# Side-chain replacements in a minibinder for cyanate hydratase

The target was cyanate hydratase from Mycobacterium avium.

Target sequence: MLGRMTRNQLTEQIVVARLAKGLTWQELADAIGRPLLWTTSALLGQHPIPAELGRILVDKLGLDESAVPVLAAPPMRGGLPTAVPTDPTIYRFYEALQVYGGALKEVIAEQFGDGIMSAINFSVDLQKKPHPSGDRVVVTFDGKFLPYQWVSSEQ

Starting binder sequence: GREEFDKIFGALKEEFTALIKESRENGKLKTEKQREAVYDKIKDRLDDVVIEYLSQSYQNGTYTQENFSIFESMARELAGYMEDKIYQ

Predicted starting complex, target first:
Amino acid sequence: MLGRMTRNQLTEQIVVARLAKGLTWQELADAIGRPLLWTTSALLGQHPIPAELGRILVDKLGLDESAVPVLAAPPMRGGLPTAVPTDPTIYRFYEALQVYGGALKEVIAEQFGDGIMSAINFSVDLQKKPHPSGDRVVVTFDGKFLPYQWVSSEQ
Amino acid sequence: GREEFDKIFGALKEEFTALIKESRENGKLKTEKQREAVYDKIKDRLDDVVIEYLSQSYQNGTYTQENFSIFESMARELAGYMEDKIYQ
């Protein structure tokens, strides 16, 4: 019953439909004019997709129009099954934070001050960079810096 | 708690609903650039709310990763909801 389809079940249908139609994630992103990783992440269940954009994607994937409101609903975030990823491709990014996270924190504090990068004014980009010894994966995190806002006790 | 967060984001939802209504009535949602500008205002307002909450939780010793994750998730959810309303 389509009215009882979970977001996870829709994600499985999207993955299958994409492969069956020979569509790339880039083609899907281009169809709605949104960034590649945002679009892929949203289709995998991590962002709601506005109905206008969802209809374009559902039509292109050949899915039933009932999927549009399911894509638009706010999802449960955190789509990995474990806190420490086990897939080697994903684990490499976890390991990078294990090695460089402290340095990132220290250098950000030095250059920007005490605060965090926004999760709302934030984007991730992925590019393939050719290299004579093998193609490189380049990932860019671009986020607004949010300095902490301490409450002053002074008059 | 979740009830305190619901009050905060409920008030913000009303604030953003009013902003979108005013923007539409003034013809400021007709182009993609106009829609992006209104959405940017909403995202910046939510950034301020999130960083204020986070800063206060550290300053008053109540910070937990779990509570911050919930608060931030609710902010992202509201941002997505308002984006949908902008494009209606």
């Amino acid at each position: 019953m389509l009215g009882r389809m979970t977001r996870n079940q829709l994600t499985e249908q999207i993955v299958v439909a994409r492969l069956a139609k020979g569509l790339t994630w880039q083609e899907l992103a281009d169809a709605i004019g949104r960034p590649l990783l945002w679009t892929t992440s949203a289709l995998l269940g991590q962002h709601p997709i506005p109905a206008e954009l969802g209809r374009i994607l559902v039509d292109k994937l050949g899915l039933d129009e009932s999927a549009v409101p399911v894509l638009a609903a706010p999802p449960m975030r955190g789509g990995l099954p474990t806190a420490v990823p086990t897939d080697p491709t994903i684990y490499r990014f976890y390991e990078a934070l294990q090695v460089y996270g402290g340095a990132l924190k220290e250098v950000i504090a030095e250059q920007f001050g005490d605060g965090i990068m926004s999760a709302i004014n934030f984007s991730v980009d992925l590019q393939k960079k050719p290299h004579p010894s093998g193609d490189r994966v380049v990932v860019t995190f671009d986020g607004k810096f949010l300095p902490y806002q301490w409450v002053s006790s002074e008059q | 708690g979740r009830e305190e967060f619901d009050k905060i984001f409920g008030a913000l939802k009303e604030e953003f609903t009013a902003l979108i209504k005013e923007s539409r009535e003034n013809g400021k949602l007709k182009t993609e650039k106009q829609r992006e500008a209104v959405y940017d205002k909403i995202k910046d307002r939510l950034d301020d709310v999130v960083i204020e909450y986070l800063s206060q939780s550290y300053q008053n010793g109540t910070y937990t990763q779990e509570n911050f994750s919930i608060f931030e998730s609710m902010a992202r959810e509201l941002a997505g909801y308002m984006e949908d309303k902008i494009y209606q």

The structures and binding effects described here, however plausible, were computed rather than measured.

Round 1. The starting design, as the first parent, received Asp44Trp/Leu46Trp/Asp48Tyr in helix 2. Asp44 had hydrogen-bonded to target Asn121 and formed a salt bridge with Lys144, while Leu46 and Asp48 had grazed target Ile120 and Gln149, respectively. The calculation strongly disfavored the combination. The binder adopted a different pose, with Trp44 against target Thr6 and Trp46 against target Pro74 and Met76. The added bulk and lost polar contacts probably made the original fit untenable.

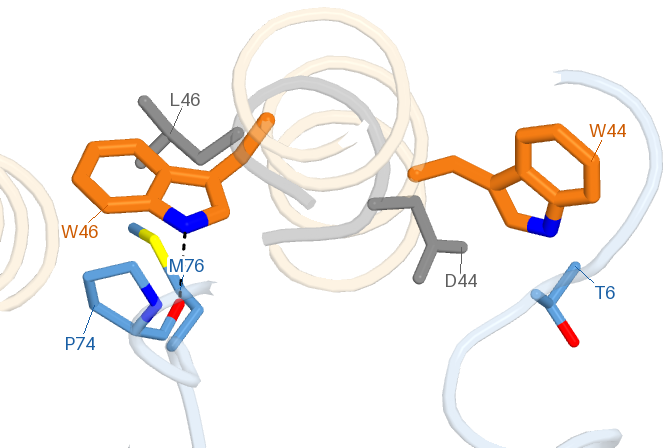
Asp44Trp/Leu46Trp near target Thr6, Pro74 and Met76, with the old binder laid onto the new pose (old side chains gray, new ones orange, target residues blue). Throughout, dashed lines are the polar contacts of just the one model drawn; a bond that most other predictions lack is treated as absent in the text.

Round 2. Tyr39Leu/Tyr58Lys/Glu83Tyr spanned two helices. In helix 2, Tyr39 had no lasting partner and Tyr58 lay against target Tyr148 and Trp150; in helix 3, Glu83 formed a salt bridge with target Arg34. The set was predicted to be harmless, and the parent stayed. Lys58 kept both aromatic neighbors, plausibly through its hydrocarbon stem, while Tyr83 hydrogen-bonded to target Arg34 and touched Pro50.

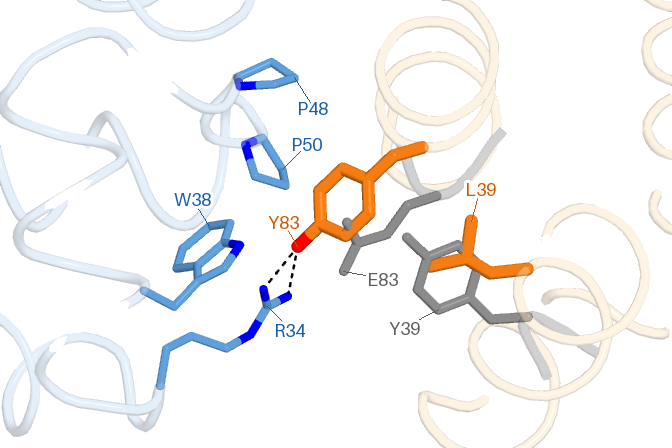
Glu83Tyr/Tyr39Leu with target Arg34, Trp38, Pro48 and Pro50.

Round 3. Before Ile51Leu/Gln56Glu/Glu77Tyr, Ile51 in helix 2 nestled among target Ile116, Leu146, Tyr148 and Gln149, Gln56 brushed target Val151, and Glu77 in helix 3 rested on target Pro74. The modelled interface deteriorated sharply. Tyr77 hydrogen-bonded to the target backbone from Pro75 to Arg77, but Leu51 lost target Ile116, and binder positions 55, 58 and 59 each lost packing. The new attachment may have come at the expense of helix 2.

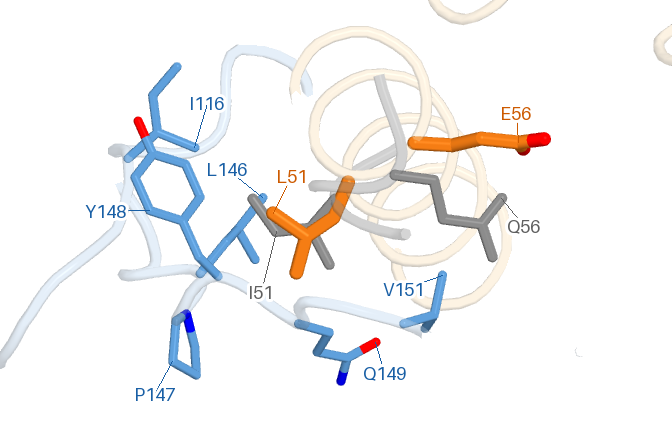
Ile51Leu/Gln56Glu with target Ile116, Leu146 to Gln149, and Val151.

Round 4. Glu83Tyr alone removed the carboxylate that had paired with target Arg34. The calculation was indifferent, so the replacement was not kept. The tyrosine hydrogen-bonded to Arg34 and leaned on both it and target Pro50, apparently an even trade for the salt bridge.

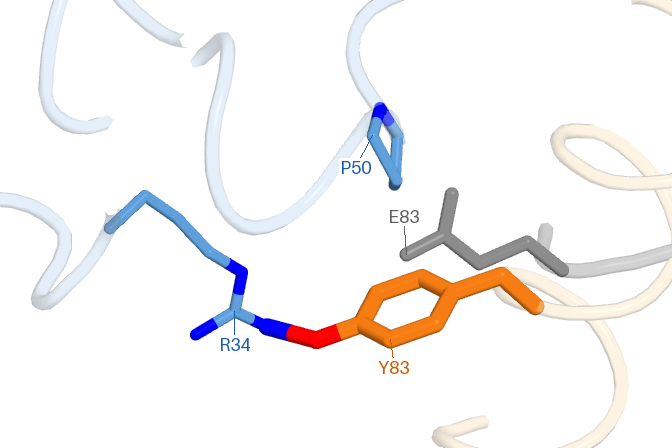
Glu83Tyr with target Arg34 and Pro50.

Round 5. Ser55Val/Gln59Arg/Glu77Asn altered the contact with target Pro74 and two helix 2 residues beside target Trp150. Ser55 and Gln59 had also hydrogen-bonded to the target backbone at Gln149 and Val151, respectively. The modelled interface held level, and the parent remained. Arg59 bonded to the backbone of target Trp150 and Asn77 to target Arg77, perhaps offsetting the lost serine bond and lost packing on target Ile116.

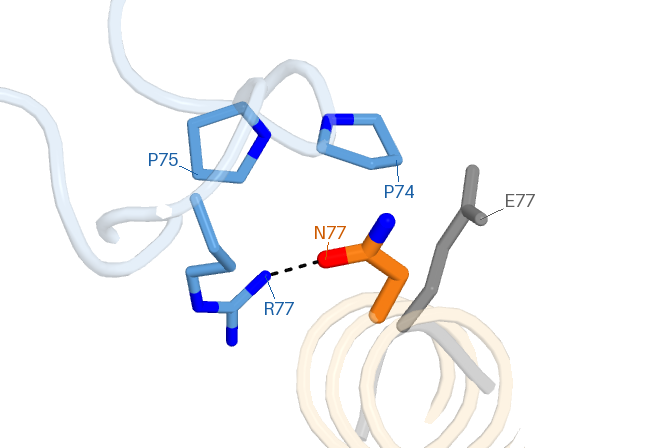
Glu77Asn with target Pro74, Pro75 and Arg77.

Round 6. Ser55Thr/Glu77Ser changed the serine bonded to target Gln149 and the glutamate resting on target Pro74. The pair was slightly favored by the calculation and became the parent. Thr55 preserved the backbone hydrogen bond and added packing on target Tyr148, while Ser77 hydrogen-bonded to target Arg77. Either could have supplied the small gain.

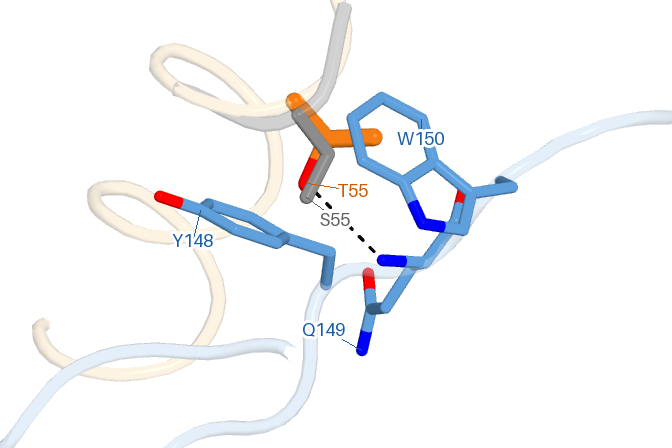
Ser55Thr with target Tyr148, Gln149 and Trp150.

Round 7. Thr55Asn/Gln59Arg/Ser73Gln followed. Thr55 and Gln59 had together held target Tyr148 through Val151, while Ser73 in helix 3 scarcely reached target Arg77. The replacements were predicted to be harmful. Gln73 engaged target Pro75 through Arg77, and Asn55 and Arg59 both made backbone hydrogen bonds, but neither lay against target Trp150. Binder Ile51 also lost several partners, suggesting that polar bonds did not make up for lost packing.

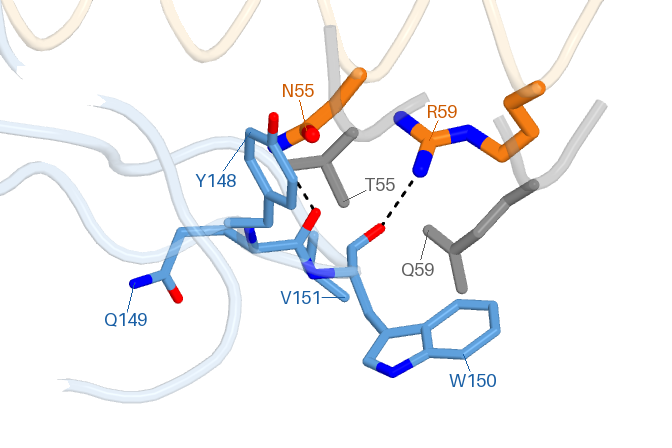
Thr55Asn/Gln59Arg with target Tyr148 through Val151.

Round 8. Thr55Met/Gln59Ile/Ser77Asp replaced side chains that had hydrogen-bonded to target Gln149, Val151 and Arg77, respectively. The modelled interface deteriorated. Asp77 formed a salt bridge with target Arg77 and Met55 touched target Tyr148 and Trp150, but Ile59 found no stable partner. Losing both backbone bonds may have loosened this end of helix 2.

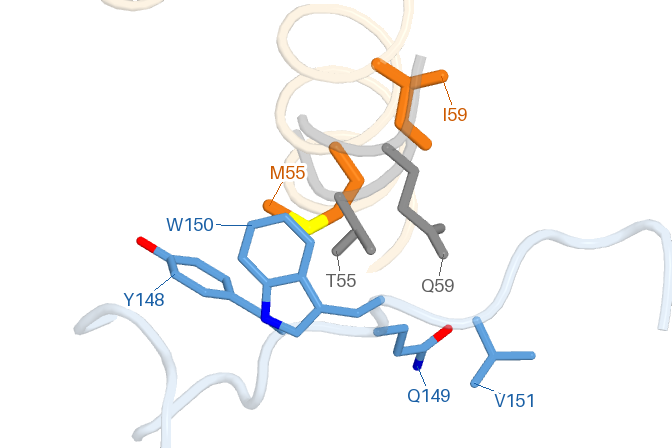
Thr55Met/Gln59Ile with target Tyr148 through Val151.

Round 9. Ile51Leu/Asp84Val involved both contacting helices. Ile51 had touched target Ile116 and Leu146 through Gln149; Asp84 in helix 3 had touched target Pro50 and bonded to the Ala51 backbone. The pair was predicted to be harmless but was not retained. Leu51 again lost target Ile116, which binder Phe68 now reached, and Val84 met target Pro48 and Ala72. Leucine alone therefore seemed unlikely to explain round 3, although Val84 might have masked a cost.

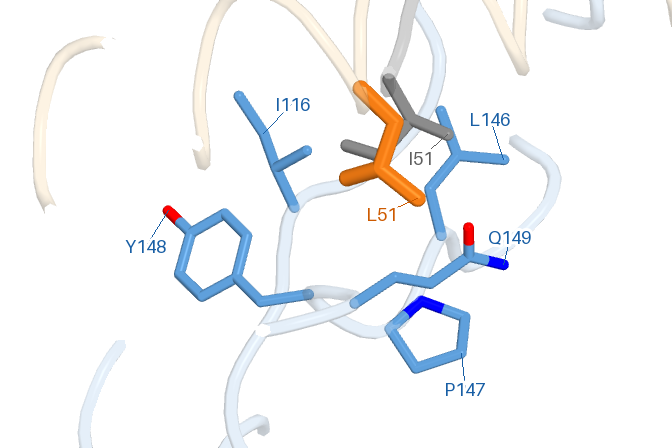
Ile51Leu with target Ile116 and Leu146 through Gln149.

Round 10. Gln59Met replaced a residue that lay on target Trp150 and bonded to the Val151 backbone. The calculation showed no preference, leaving the parent in place. Methionine kept the tryptophan contact without the hydrogen bond, suggesting that this bond was dispensable.

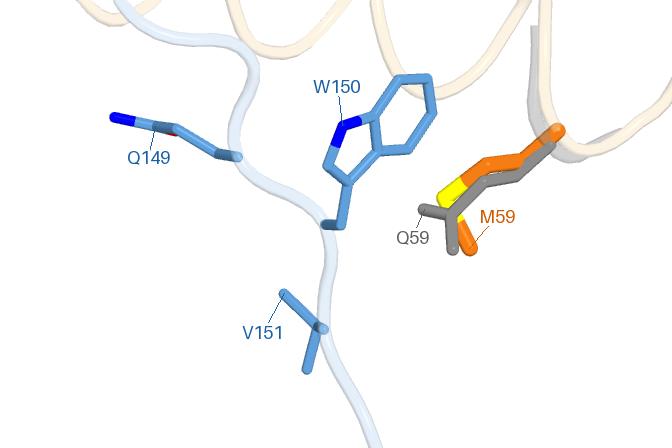
Gln59Met with target Gln149, Trp150 and Val151.

Round 11. Leu46Asn put a polar group where helix 2 had only skimmed target Ile120. It was disfavored by the calculation. Asn46 settled against Ile120, yet binder Asp47 lost its salt bridge to target Lys144 and binder Gln59 lost its backbone bond. Leucine may have supported the binder's own fold, a role poorly suited to asparagine, which is also a weaker helix former.

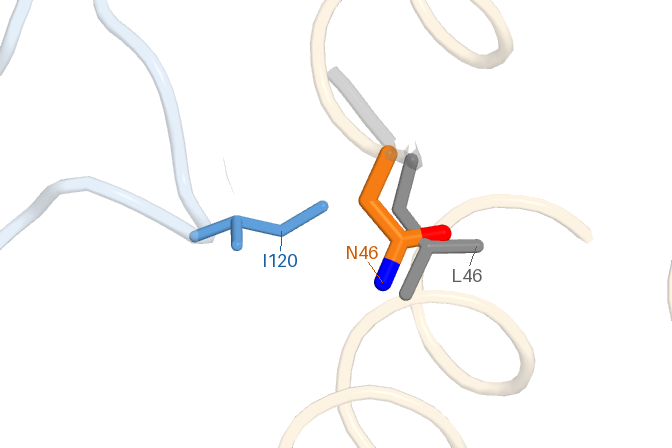
Leu46Asn with target Ile120.

Round 12. Glu52Asn/Thr55Val changed a helix 2 glutamate that brushed target Gln149 and the threonine bonded to that residue's backbone. The modelled interface deteriorated. Asn52 had no lasting contact, Val55 kept only target Tyr148 and Trp150, and binder Ile51 lost packing. Valine resembles threonine but lacks its hydroxyl, a plausible cause, although Val55 had been tolerated in different company in round 5.

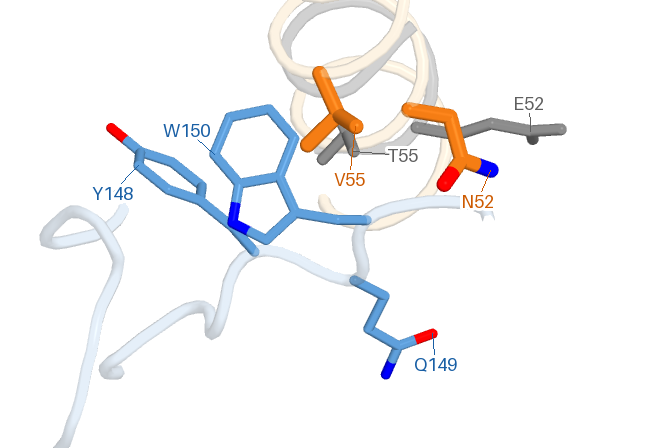
Glu52Asn/Thr55Val with target Tyr148, Gln149 and Trp150.

Round 13. Leu46Phe/Ser77Asp enlarged the leucine near target Ile120 and replaced the serine bonded to target Arg77. The pair was predicted to be harmful. Phe46 met Ile120 and Asp77 formed a salt bridge with Arg77, but binder Glu72 and Arg76 lost packing on target Ala119 and Arg77, respectively. Crowding at position 46 was one possible cause; as in round 8, a new salt bridge did not ensure a gain.

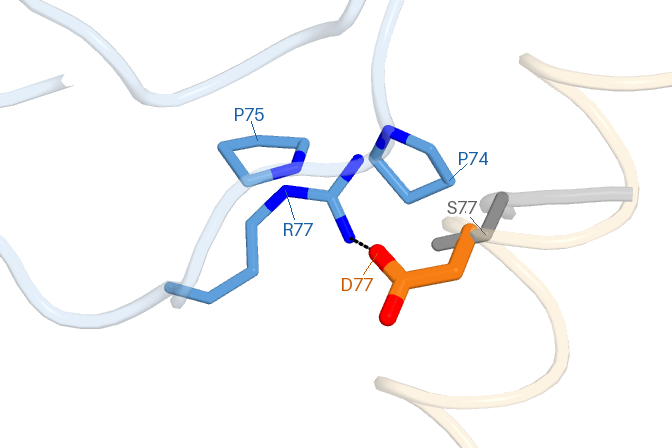
Ser77Asp with target Pro74, Pro75 and Arg77.

Round 14. Ser73Gln lengthened a side chain that had hardly reached target Arg77. The predicted effect was neutral, and the parent stayed. Gln73 rested against the arginine, while binder Ile51 and Asp84 gave up some contact. This suggested that the setback in round 7 involved the replacements at positions 55 or 59.

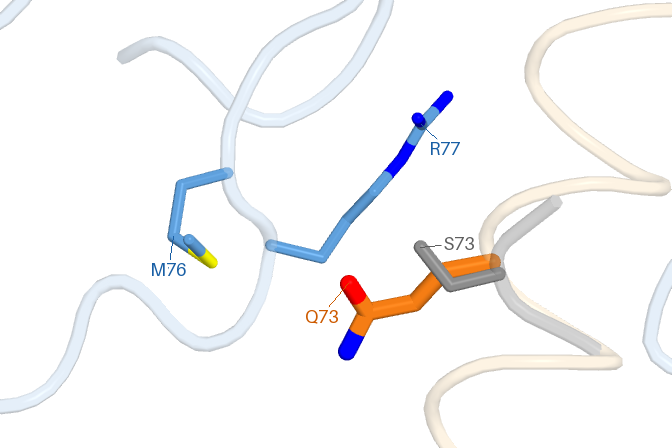
Ser73Gln with target Met76 and Arg77.

Round 15. Glu52Asn/Glu83Tyr/Asp84Val removed three acidic side chains. Glu52 had grazed target Gln149, Glu83 had paired with target Arg34, and Asp84 had contacted target Pro50 and Ala51. The modelled interface improved, and this design became the parent. Tyr83 bonded to target Arg34 and lay against Trp38 and Pro50, Val84 covered target Pro48 and Pro50, and Asn52 stayed peripheral. Binder Tyr87 joined the patch, and binder Glu32 took over the salt bridge to Arg34. Since Tyr83 and Val84 had appeared separately in neutral rounds, they may have worked together on this largely nonpolar surface, though Asn52 could also have contributed.

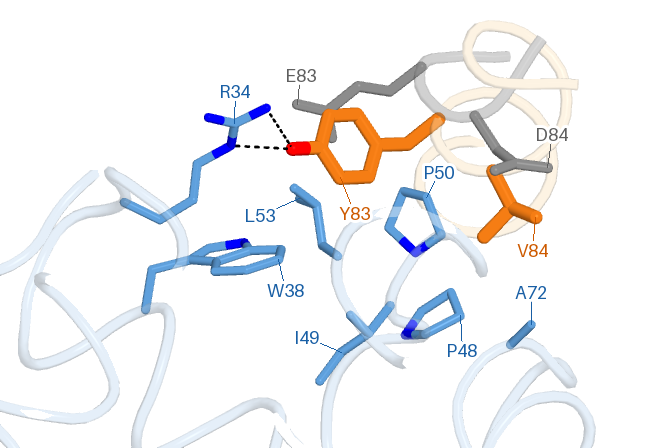
Glu83Tyr/Asp84Val with target residues including Arg34, Trp38, Pro48 and Pro50.

Round 16. Gln59Val/Tyr83Trp replaced the glutamine contacting target Trp150 and Val151 and the tyrosine contacting target Arg34, Trp38 and Pro50. The calculation disfavored the pair. Val59 still touched target Trp150, and Trp83 touched target Arg34 and Pro50, but Arg34 lost its polar bonds to binder positions 32, 83 and 87. The larger ring, lacking a hydroxyl, probably disturbed that network, although its effect was not isolated.

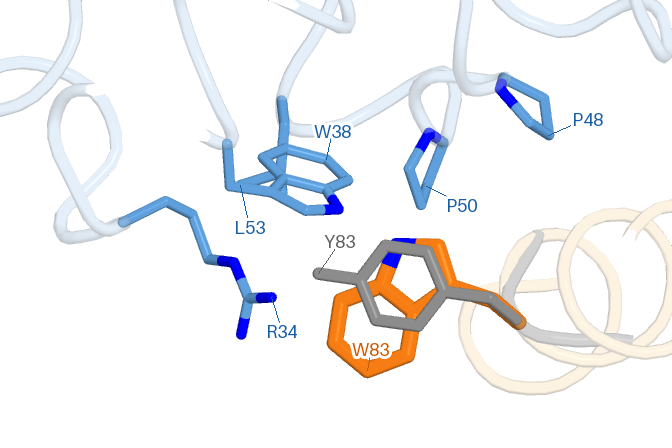
Tyr83Trp with target Arg34, Trp38, Pro48, Pro50 and Leu53.

Round 17. Thr55Ser removed a methyl group from the residue lying against target Tyr148, Gln149 and Trp150. It was predicted to be harmless, and the parent kept threonine. Serine retained those neighbors and the backbone hydrogen bond, so the methyl apparently mattered little here.

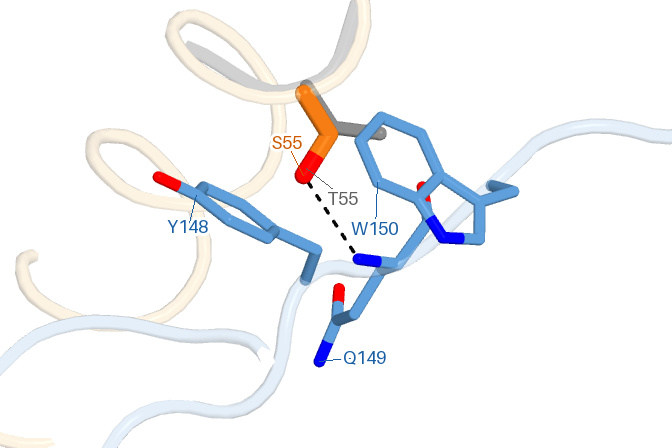
Thr55Ser with target Tyr148, Gln149 and Trp150.

Round 18. Arg76Ile replaced a helix 3 arginine in only glancing contact with target Ala119 and Ile120. The replacement was predicted to be helpful and was carried forward. Ile76 fitted against target Ala119 and Arg77. A compact hydrophobic side chain probably packed better there, while also removing a positive charge near the target's arginine.

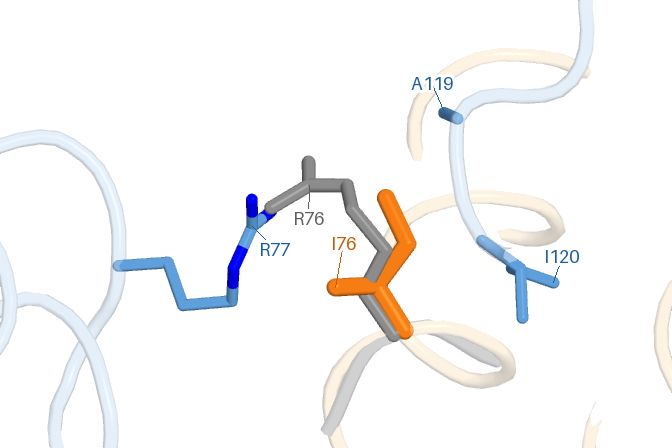
Arg76Ile with target Arg77, Ala119 and Ile120.

Round 19. Thr55Ser/Gln65Phe changed the threonine beside target Tyr148 through Trp150 and a helix 3 glutamine with no lasting target partner. The modelled interface neither improved nor deteriorated, and the parent stood. Ser55 reproduced threonine's contacts and Phe65 found no stable partner, which probably explained the lack of effect.

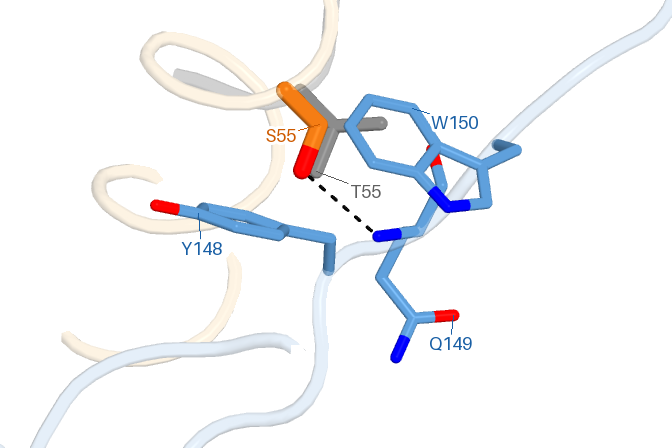
Thr55Ser beside target Tyr148, Gln149 and Trp150.

The best design came from round 18 and was strongly favored over the start by the calculation. It carried Glu52Asn/Ser55Thr/Arg76Ile/Glu77Ser/Glu83Tyr/Asp84Val.

Final binder sequence: GREEFDKIFGALKEEFTALIKESRENGKLKTEKQREAVYDKIKDRLDDVVINYLTQSYQNGTYTQENFSIFESMAISLAGYMYVKIYQ

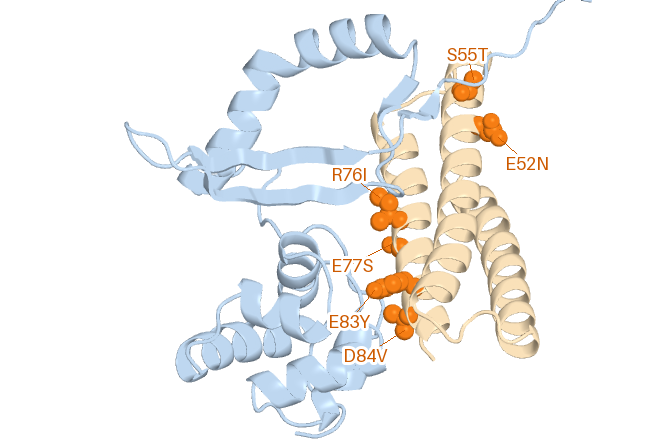
The whole final complex, with the target pale blue, the binder pale orange and side chains that differ from the start as orange spheres.

Along helix 2, the predictions favored designs that kept a polar anchor beside a hydrophobic strip. Binder Asp44 and Asp47 engaged target Asn121 and Lys144, with binder Lys43 against target Ile120. Binder Ile51, Leu54 and Tyr58 covered target Ile116, Leu146, Tyr148 and Trp150, although none of these binder positions was varied alone. Position 55 suited a small hydroxyl side chain, serine or threonine, bonded to the backbone of target Gln149. Position 59 accepted glutamine or methionine against target Trp150.

Along helix 3, the predictions favored trading charge for packing. The clearest case was isoleucine at 76, against target Arg77 and Ala119. Tyrosine at 83 with valine at 84 suited the target patch of Arg34, Trp38, Pro48 and Pro50, supported by binder Glu32 and Tyr87.

The calculation argued for keeping binder Leu46 despite its slight target contact. Less certainly, since they appeared only in combinations, it disfavored bulky aromatics at binder positions 44, 48 and 77, aspartate at 77, tryptophan at 83, and asparagine or methionine at 55. New contacts seldom brought a predicted gain when helix 2 lost much of its packing in exchange.